Engineer: The target is SphR, the alkaline phosphatase synthesis transcriptional regulatory protein from Bacillota: MVEDSFNYPVLKHGKLVIDLKCRRVTIDDKKIDLSTREFNLLYFLVKHPGWVFTYDELYRFVWGEEPVNCKNSVMCCISQVRKKIELNSRYPKYIHTVRDIGYKFELLPGE

The starting nanobody, numbered sequentially rather than by an antibody scheme, is: QVQLVESGGGVVQPGRSLRLSCAASGFKSDDFQAGWYRQAPGKQRELVASILSNGSYPNYADSVKGRFTISRDNSKNTMYLQMNSLKPEDTAVYYCAKFEIYGGIIRIYWGQGTQVTVSS

Analyst: Every structure and binding outcome here is a computed prediction, and none is a measurement.

Engineer: What do the binder substitutions F99T and R107M do?

Analyst: In CDR3, F99 rests against target H48, W51 and F53, while R107 grazes target D4. The pair ranks far worse, with no reliable pose. Losing the aromatic ring may be responsible, but the two effects are not separated.

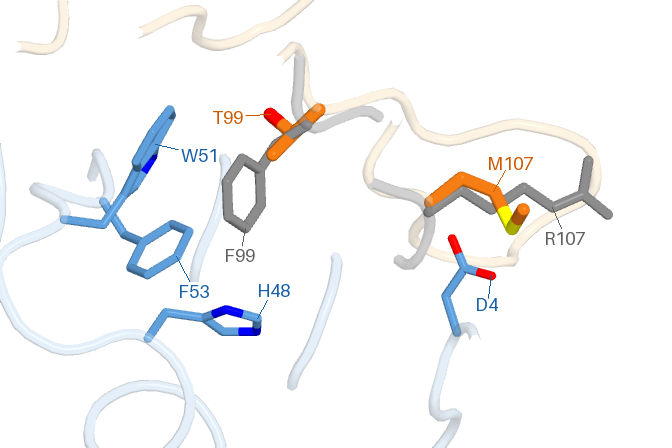
F99T and R107M are overlaid on the parent pose near target D4, H48, W51 and F53, with old side chains gray, new ones orange and the target's blue. Dashes in these pictures mark polar contacts in a single prediction; the description keeps to bonds found in a majority of the models.

Engineer: What about A34M in CDR1?

Analyst: A34 only brushes target W51, and the variant ranks about the same. Methionine is equally peripheral, while binder Q33 and I101 lose some packing. The parent sequence stays.

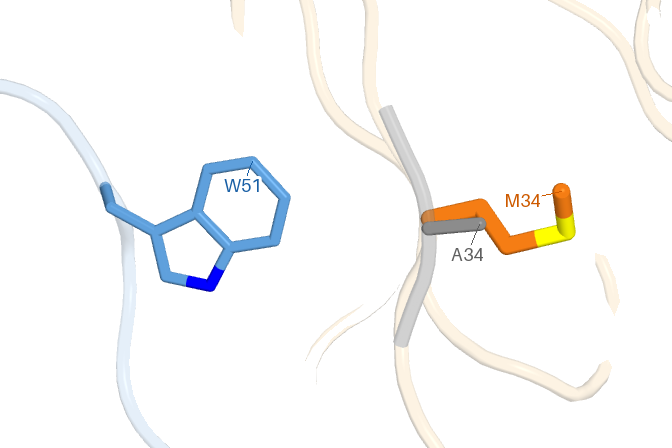
A34M is shown beside target W51.

Engineer: And D31S, in the same loop?

Analyst: D31 has no consistent partner on the target. Serine is expected to hurt, and the pose becomes uncertain. The contacts do not explain why.

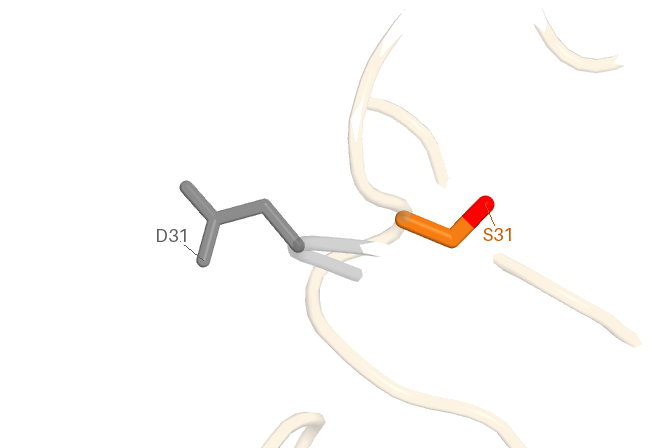
D31S is overlaid on the parent pose, with no target residue close enough to draw.

Engineer: How do G35D, F99L, I106D and R107D fare together?

Analyst: G35 and R107 skim target W51 and D4, respectively. F99 sits on the aromatic patch, and I106 meets target F44, H48 and F61. This variant is predicted to bind far more weakly and cannot be placed reliably. Three new carboxylates around a largely nonpolar surface are plausibly costly to strip of water.

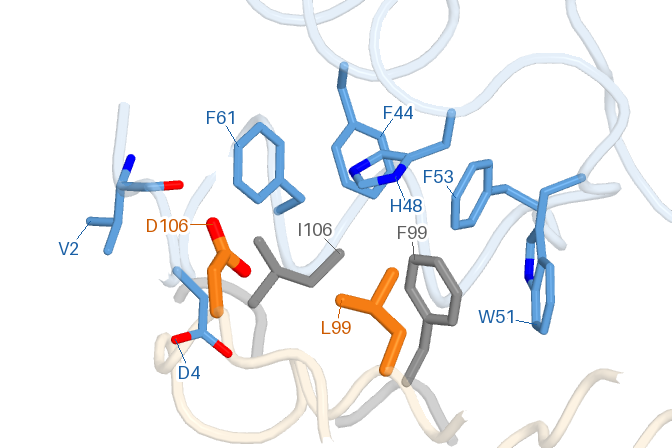
F99L and I106D are overlaid on the parent pose near target F44, H48, W51, F53 and F61.

Engineer: What happens with G104I in CDR3?

Analyst: The glycine backbone hydrogen-bonds to the backbone of target R60. Isoleucine ranks worse, leaving the pose unresolved. A branched side chain may restrict a loop shape that glycine allows.

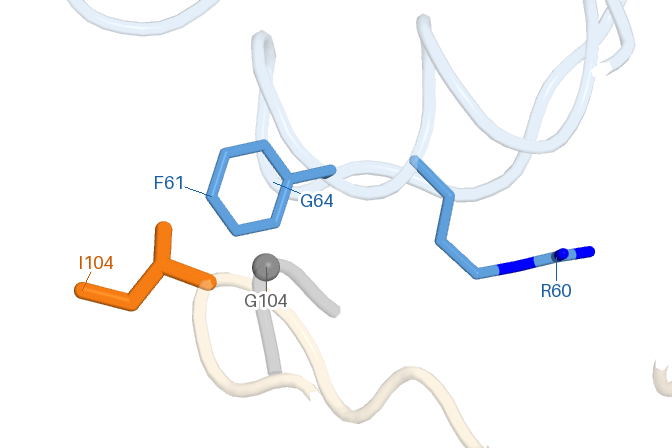
G104I appears with target R60, F61 and G64.

Engineer: Suppose a round combines D30S, Q33P, F99P and I105D.

Analyst: D30 and I105 lack steady contacts, and F99 lies on the aromatic patch. Q33 touches target W51 and hydrogen-bonds to target E57 and the V52 backbone. The combination is expected to hurt. Without a dependable pose, no single substitution can be blamed.

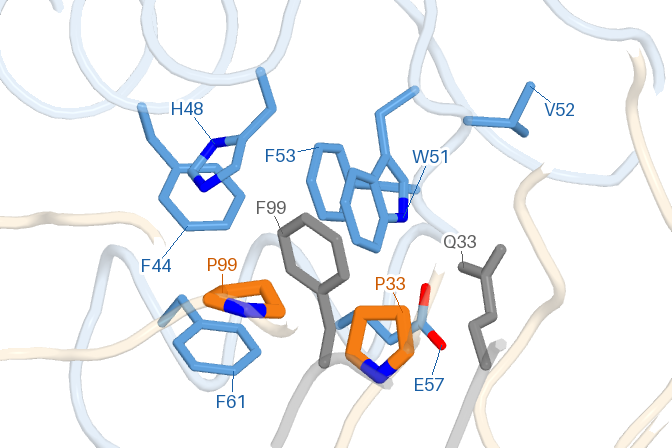
Q33P and F99P are shown among target H48, W51, V52, F53 and E57.

Engineer: What does G104T do?

Analyst: It replaces the same glycine that bonds to target R60, and it ranks far worse, with no settled pose. Threonine and isoleucine differ in polarity but both branch near the backbone, which suggests a problem of shape.

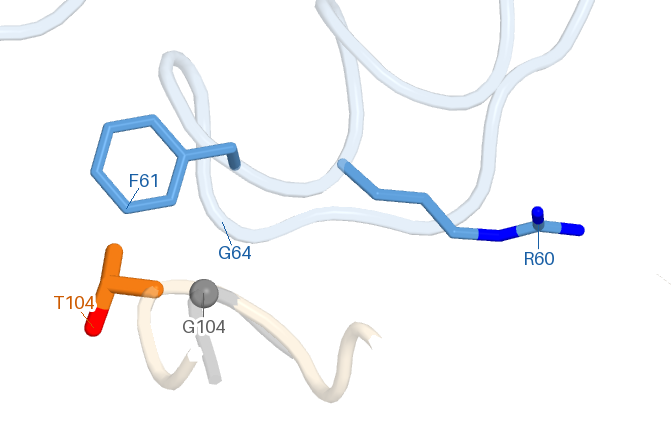
G104T appears with target R60, F61 and G64.

Engineer: How about L52N with Y57F in CDR2?

Analyst: L52 lightly touches target T54 and I101, and Y57 leans on that same isoleucine. Predicted binding is far weaker, and the placement is uncertain. These modest contacts do not reveal whether the leucine or the tyrosine hydroxyl matters more.

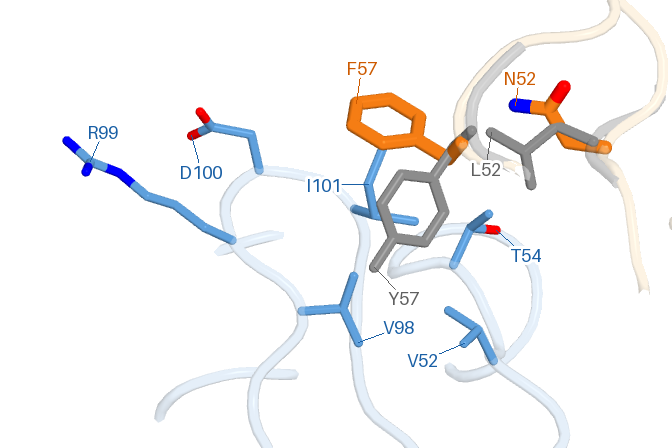
L52N and Y57F are overlaid on the parent pose near target V52, T54, V98 and I101.

Engineer: And D31S, F99P, R107N and I108T together?

Analyst: D31 has no steady partner, F99 covers the aromatic patch, and R107 grazes target D4. I108 contacts target H48 and bonds through its backbone to target D4. The set ranks far worse and yields no trustworthy pose. Disturbing two CDR3 packing residues at once is a possible cause.

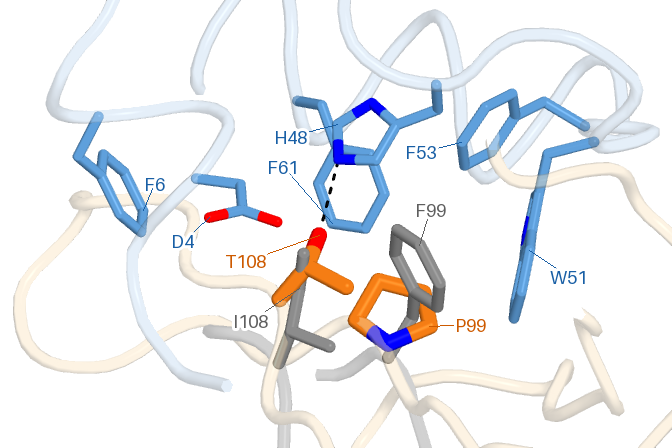
F99P and I108T are shown with target D4, H48, W51 and F53.

Engineer: What comes of I101K in the binder?

Analyst: That isoleucine lies against target F44, F53, E57, R60 and F61. The ranking is essentially unchanged. The pose shifts and lysine forms a salt bridge with target E66, perhaps offsetting lost packing and the lost bond from binder G104 to target R60. The starting design remains the parent sequence.

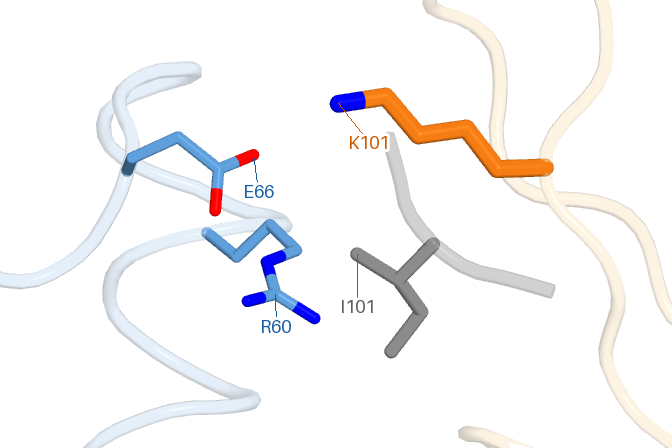
I101K is shown near target R60 and E66, with the old binder overlaid on the new pose.

Engineer: What about I106F?

Analyst: I106 contacts target F44, H48 and F61. Phenylalanine ranks better and enters the parent sequence. It keeps those partners and reaches target F53, so a larger ring probably fills this aromatic surface more fully. Binder F99 meanwhile trades target H48 for E57.

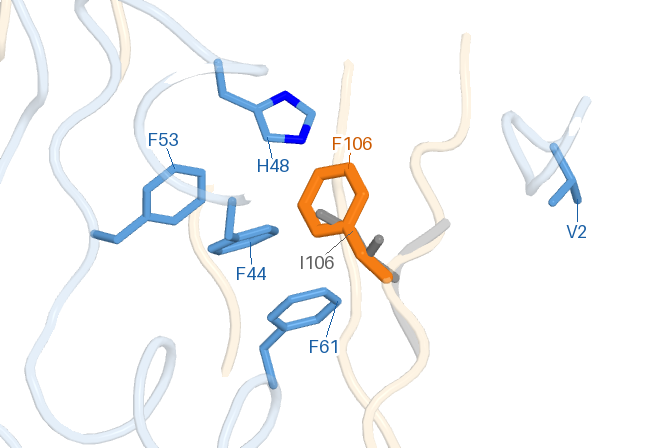
I106F is shown among target F44, H48, F53 and F61.

Engineer: How does F99P do alone on that parent sequence?

Analyst: F99 now rests on target W51, F53 and E57. The variant is predicted to bind far more weakly, with no clear pose. In this setting, proline probably cannot replace the ring's packing, or it bends the loop unfavorably.

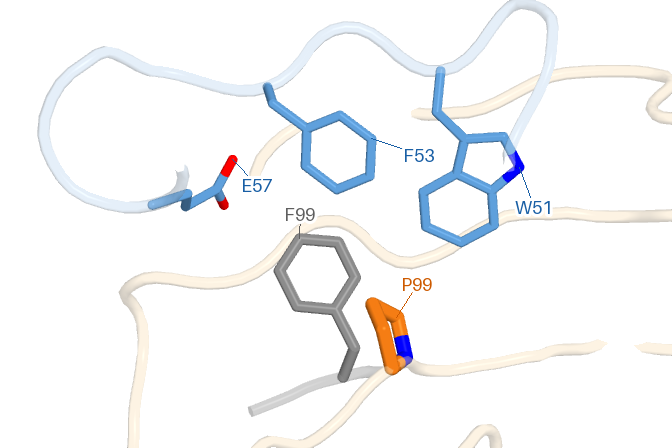
F99P appears beside target W51, F53 and E57.

Engineer: What follows from D31S, Q33P, A34M and L52T?

Analyst: D31 still lacks a partner, Q33 bonds to target V52 and E57, A34 brushes target W51, and L52 contacts target I101. Together the substitutions are expected to help, and all four carry forward.

In a shifted pose, S31 hydrogen-bonds to target R60, P33 nestles against target W51, F53, E57 and F61, and T52 meets target T54. M34 stays peripheral. Binder S53 now bonds to target E57, possibly standing in for the glutamine, while binder G104 loses its backbone bond. No substitution earns sole credit, and D31S ranks worse alone on the starting design, so context seems to matter.

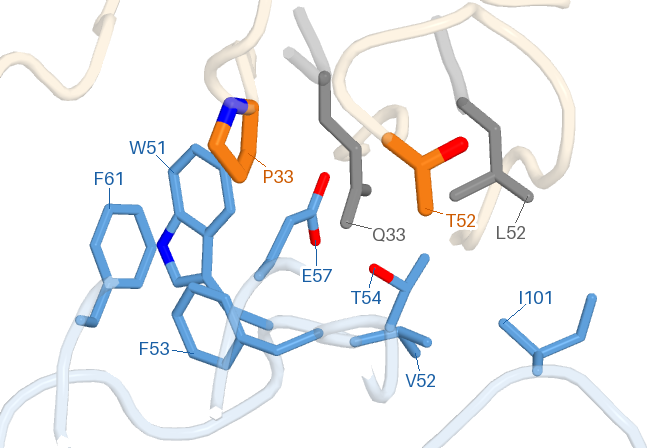
Q33P and L52T are shown with target W51, F53, T54, E57, F61 and I101.

Engineer: And T52R from there?

Analyst: T52 sits against target T54. Arginine ranks far worse. It only skims target T54 and E57, forming no salt bridge, and binder P33 loses target F53 and E57. The long side chain may unsettle the neighboring packing.

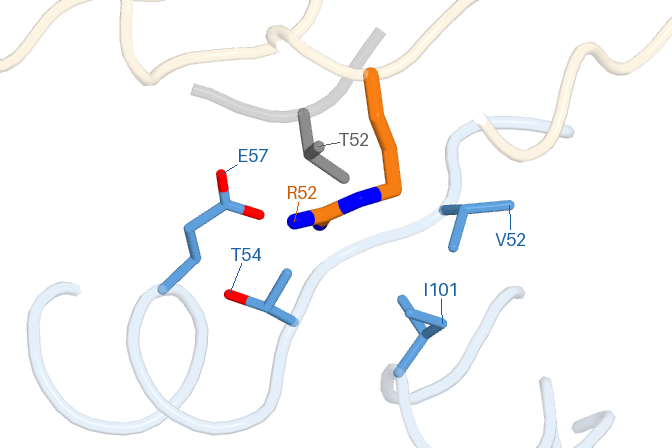
T52R appears with target V52, T54, E57 and I101.

Engineer: What does a round with F99P and R107S give?

Analyst: Here F99 contacts target F44, H48, W51 and F53, and R107 just reaches target V2. The pair is predicted to bind more tightly and joins the parent sequence. The pose shifts again: P99 retains those partners and adds target F61, while binder F106 gains target N40 and Y43. The earlier CDR1 and CDR2 changes may let proline fit now, though S107 could also contribute.

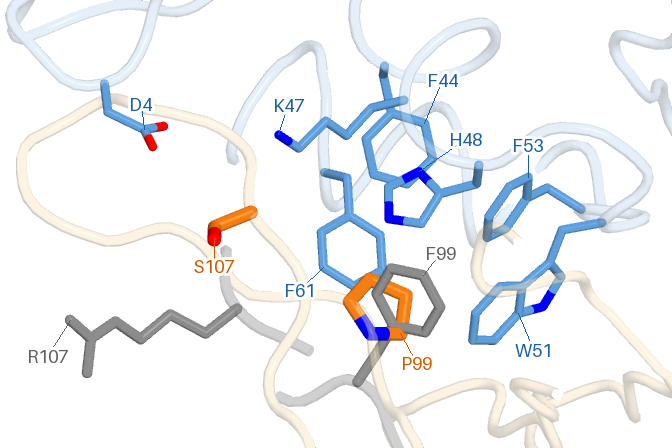
F99P and R107S are shown with target F44, K47, H48, W51, F53 and F61.

Engineer: What is the effect of P33G?

Analyst: P33 lies against target W51, F53, E57 and F61. Glycine is expected to hurt. It makes a backbone hydrogen bond to target E57, but the ring's packing is gone and binder P99 loses target H48. The bond apparently cannot make up for proline's surface or rigidity.

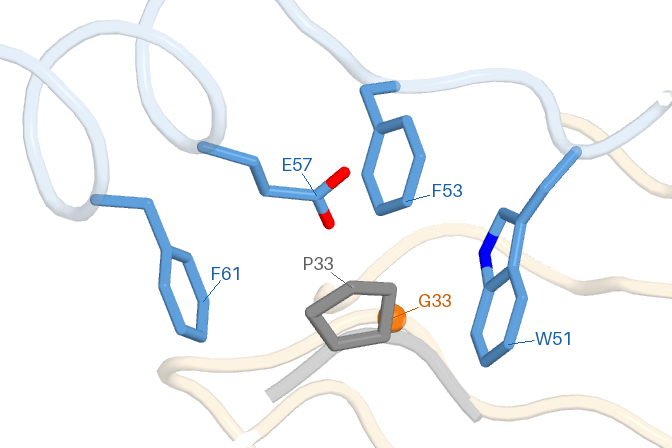
P33G appears among target W51, F53, E57 and F61.

Engineer: How about S50M in CDR2?

Analyst: S50 touches target W51. Methionine ranks better and is kept. It spans target W51 and V52, probably covering more nonpolar surface than serine can. Binder Y37 also gains a hydrogen bond to target W51, and the binder's S107 backbone gains one to target H48.

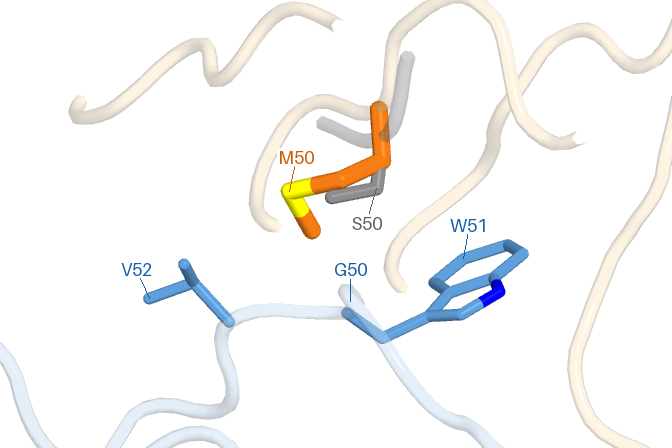
S50M is shown beside target G50, W51 and V52.

Engineer: Which design is best overall?

Analyst: The one carrying D31S, Q33P, A34M, S50M, L52T, F99P, I106F and R107S ranks far better than the start and has a confidently predicted interface: QVQLVESGGGVVQPGRSLRLSCAASGFKSDSFPMGWYRQAPGKQRELVAMITSNGSYPNYADSVKGRFTISRDNSKNTMYLQMNSLKPEDTAVYYCAKPEIYGGIFSIYWGQGTQVTVSS

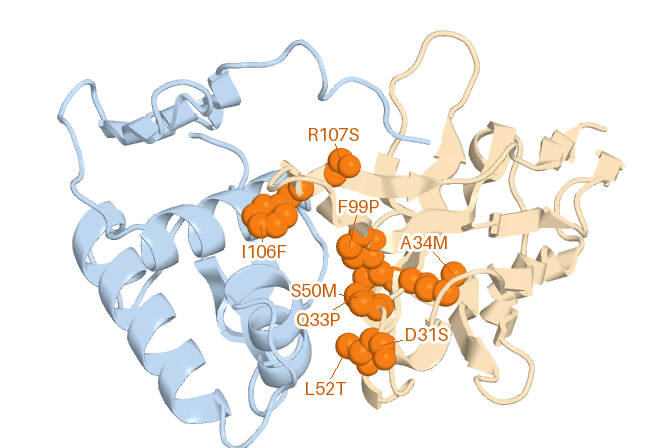
The final complex shows the target in pale blue and the binder in pale orange, with side chains that differ from the start as orange spheres.

Engineer: What does this target want from a binder?

Analyst: The predictions favor nonpolar cover around target W51, F53 and F61. Binder P33, Y37, L47, M50 and P99 surround the tryptophan, while binder F32 and I101 meet target F61. They also favor an aromatic ring at binder position 106, against target Y43, F44 and K47, and a longer nonpolar side chain at 50. Binder Y57 extends the packing to target V52, V98 and I101.

Hydrogen bonds border this core, from binder Y37 to target W51, binder S53 to target E57, binder N59 to the target G50 backbone, and the binder S107 backbone to target H48.

On the binder, the predictions argue against arginine in place of the compact threonine at 52, glycine at 33, branched residues at 104 in the starting pose, and probably clustered acids facing the aromatic patch. The prolines at 33 and 99 are favored in combination with their accompanying substitutions, so neither should be assumed to help alone.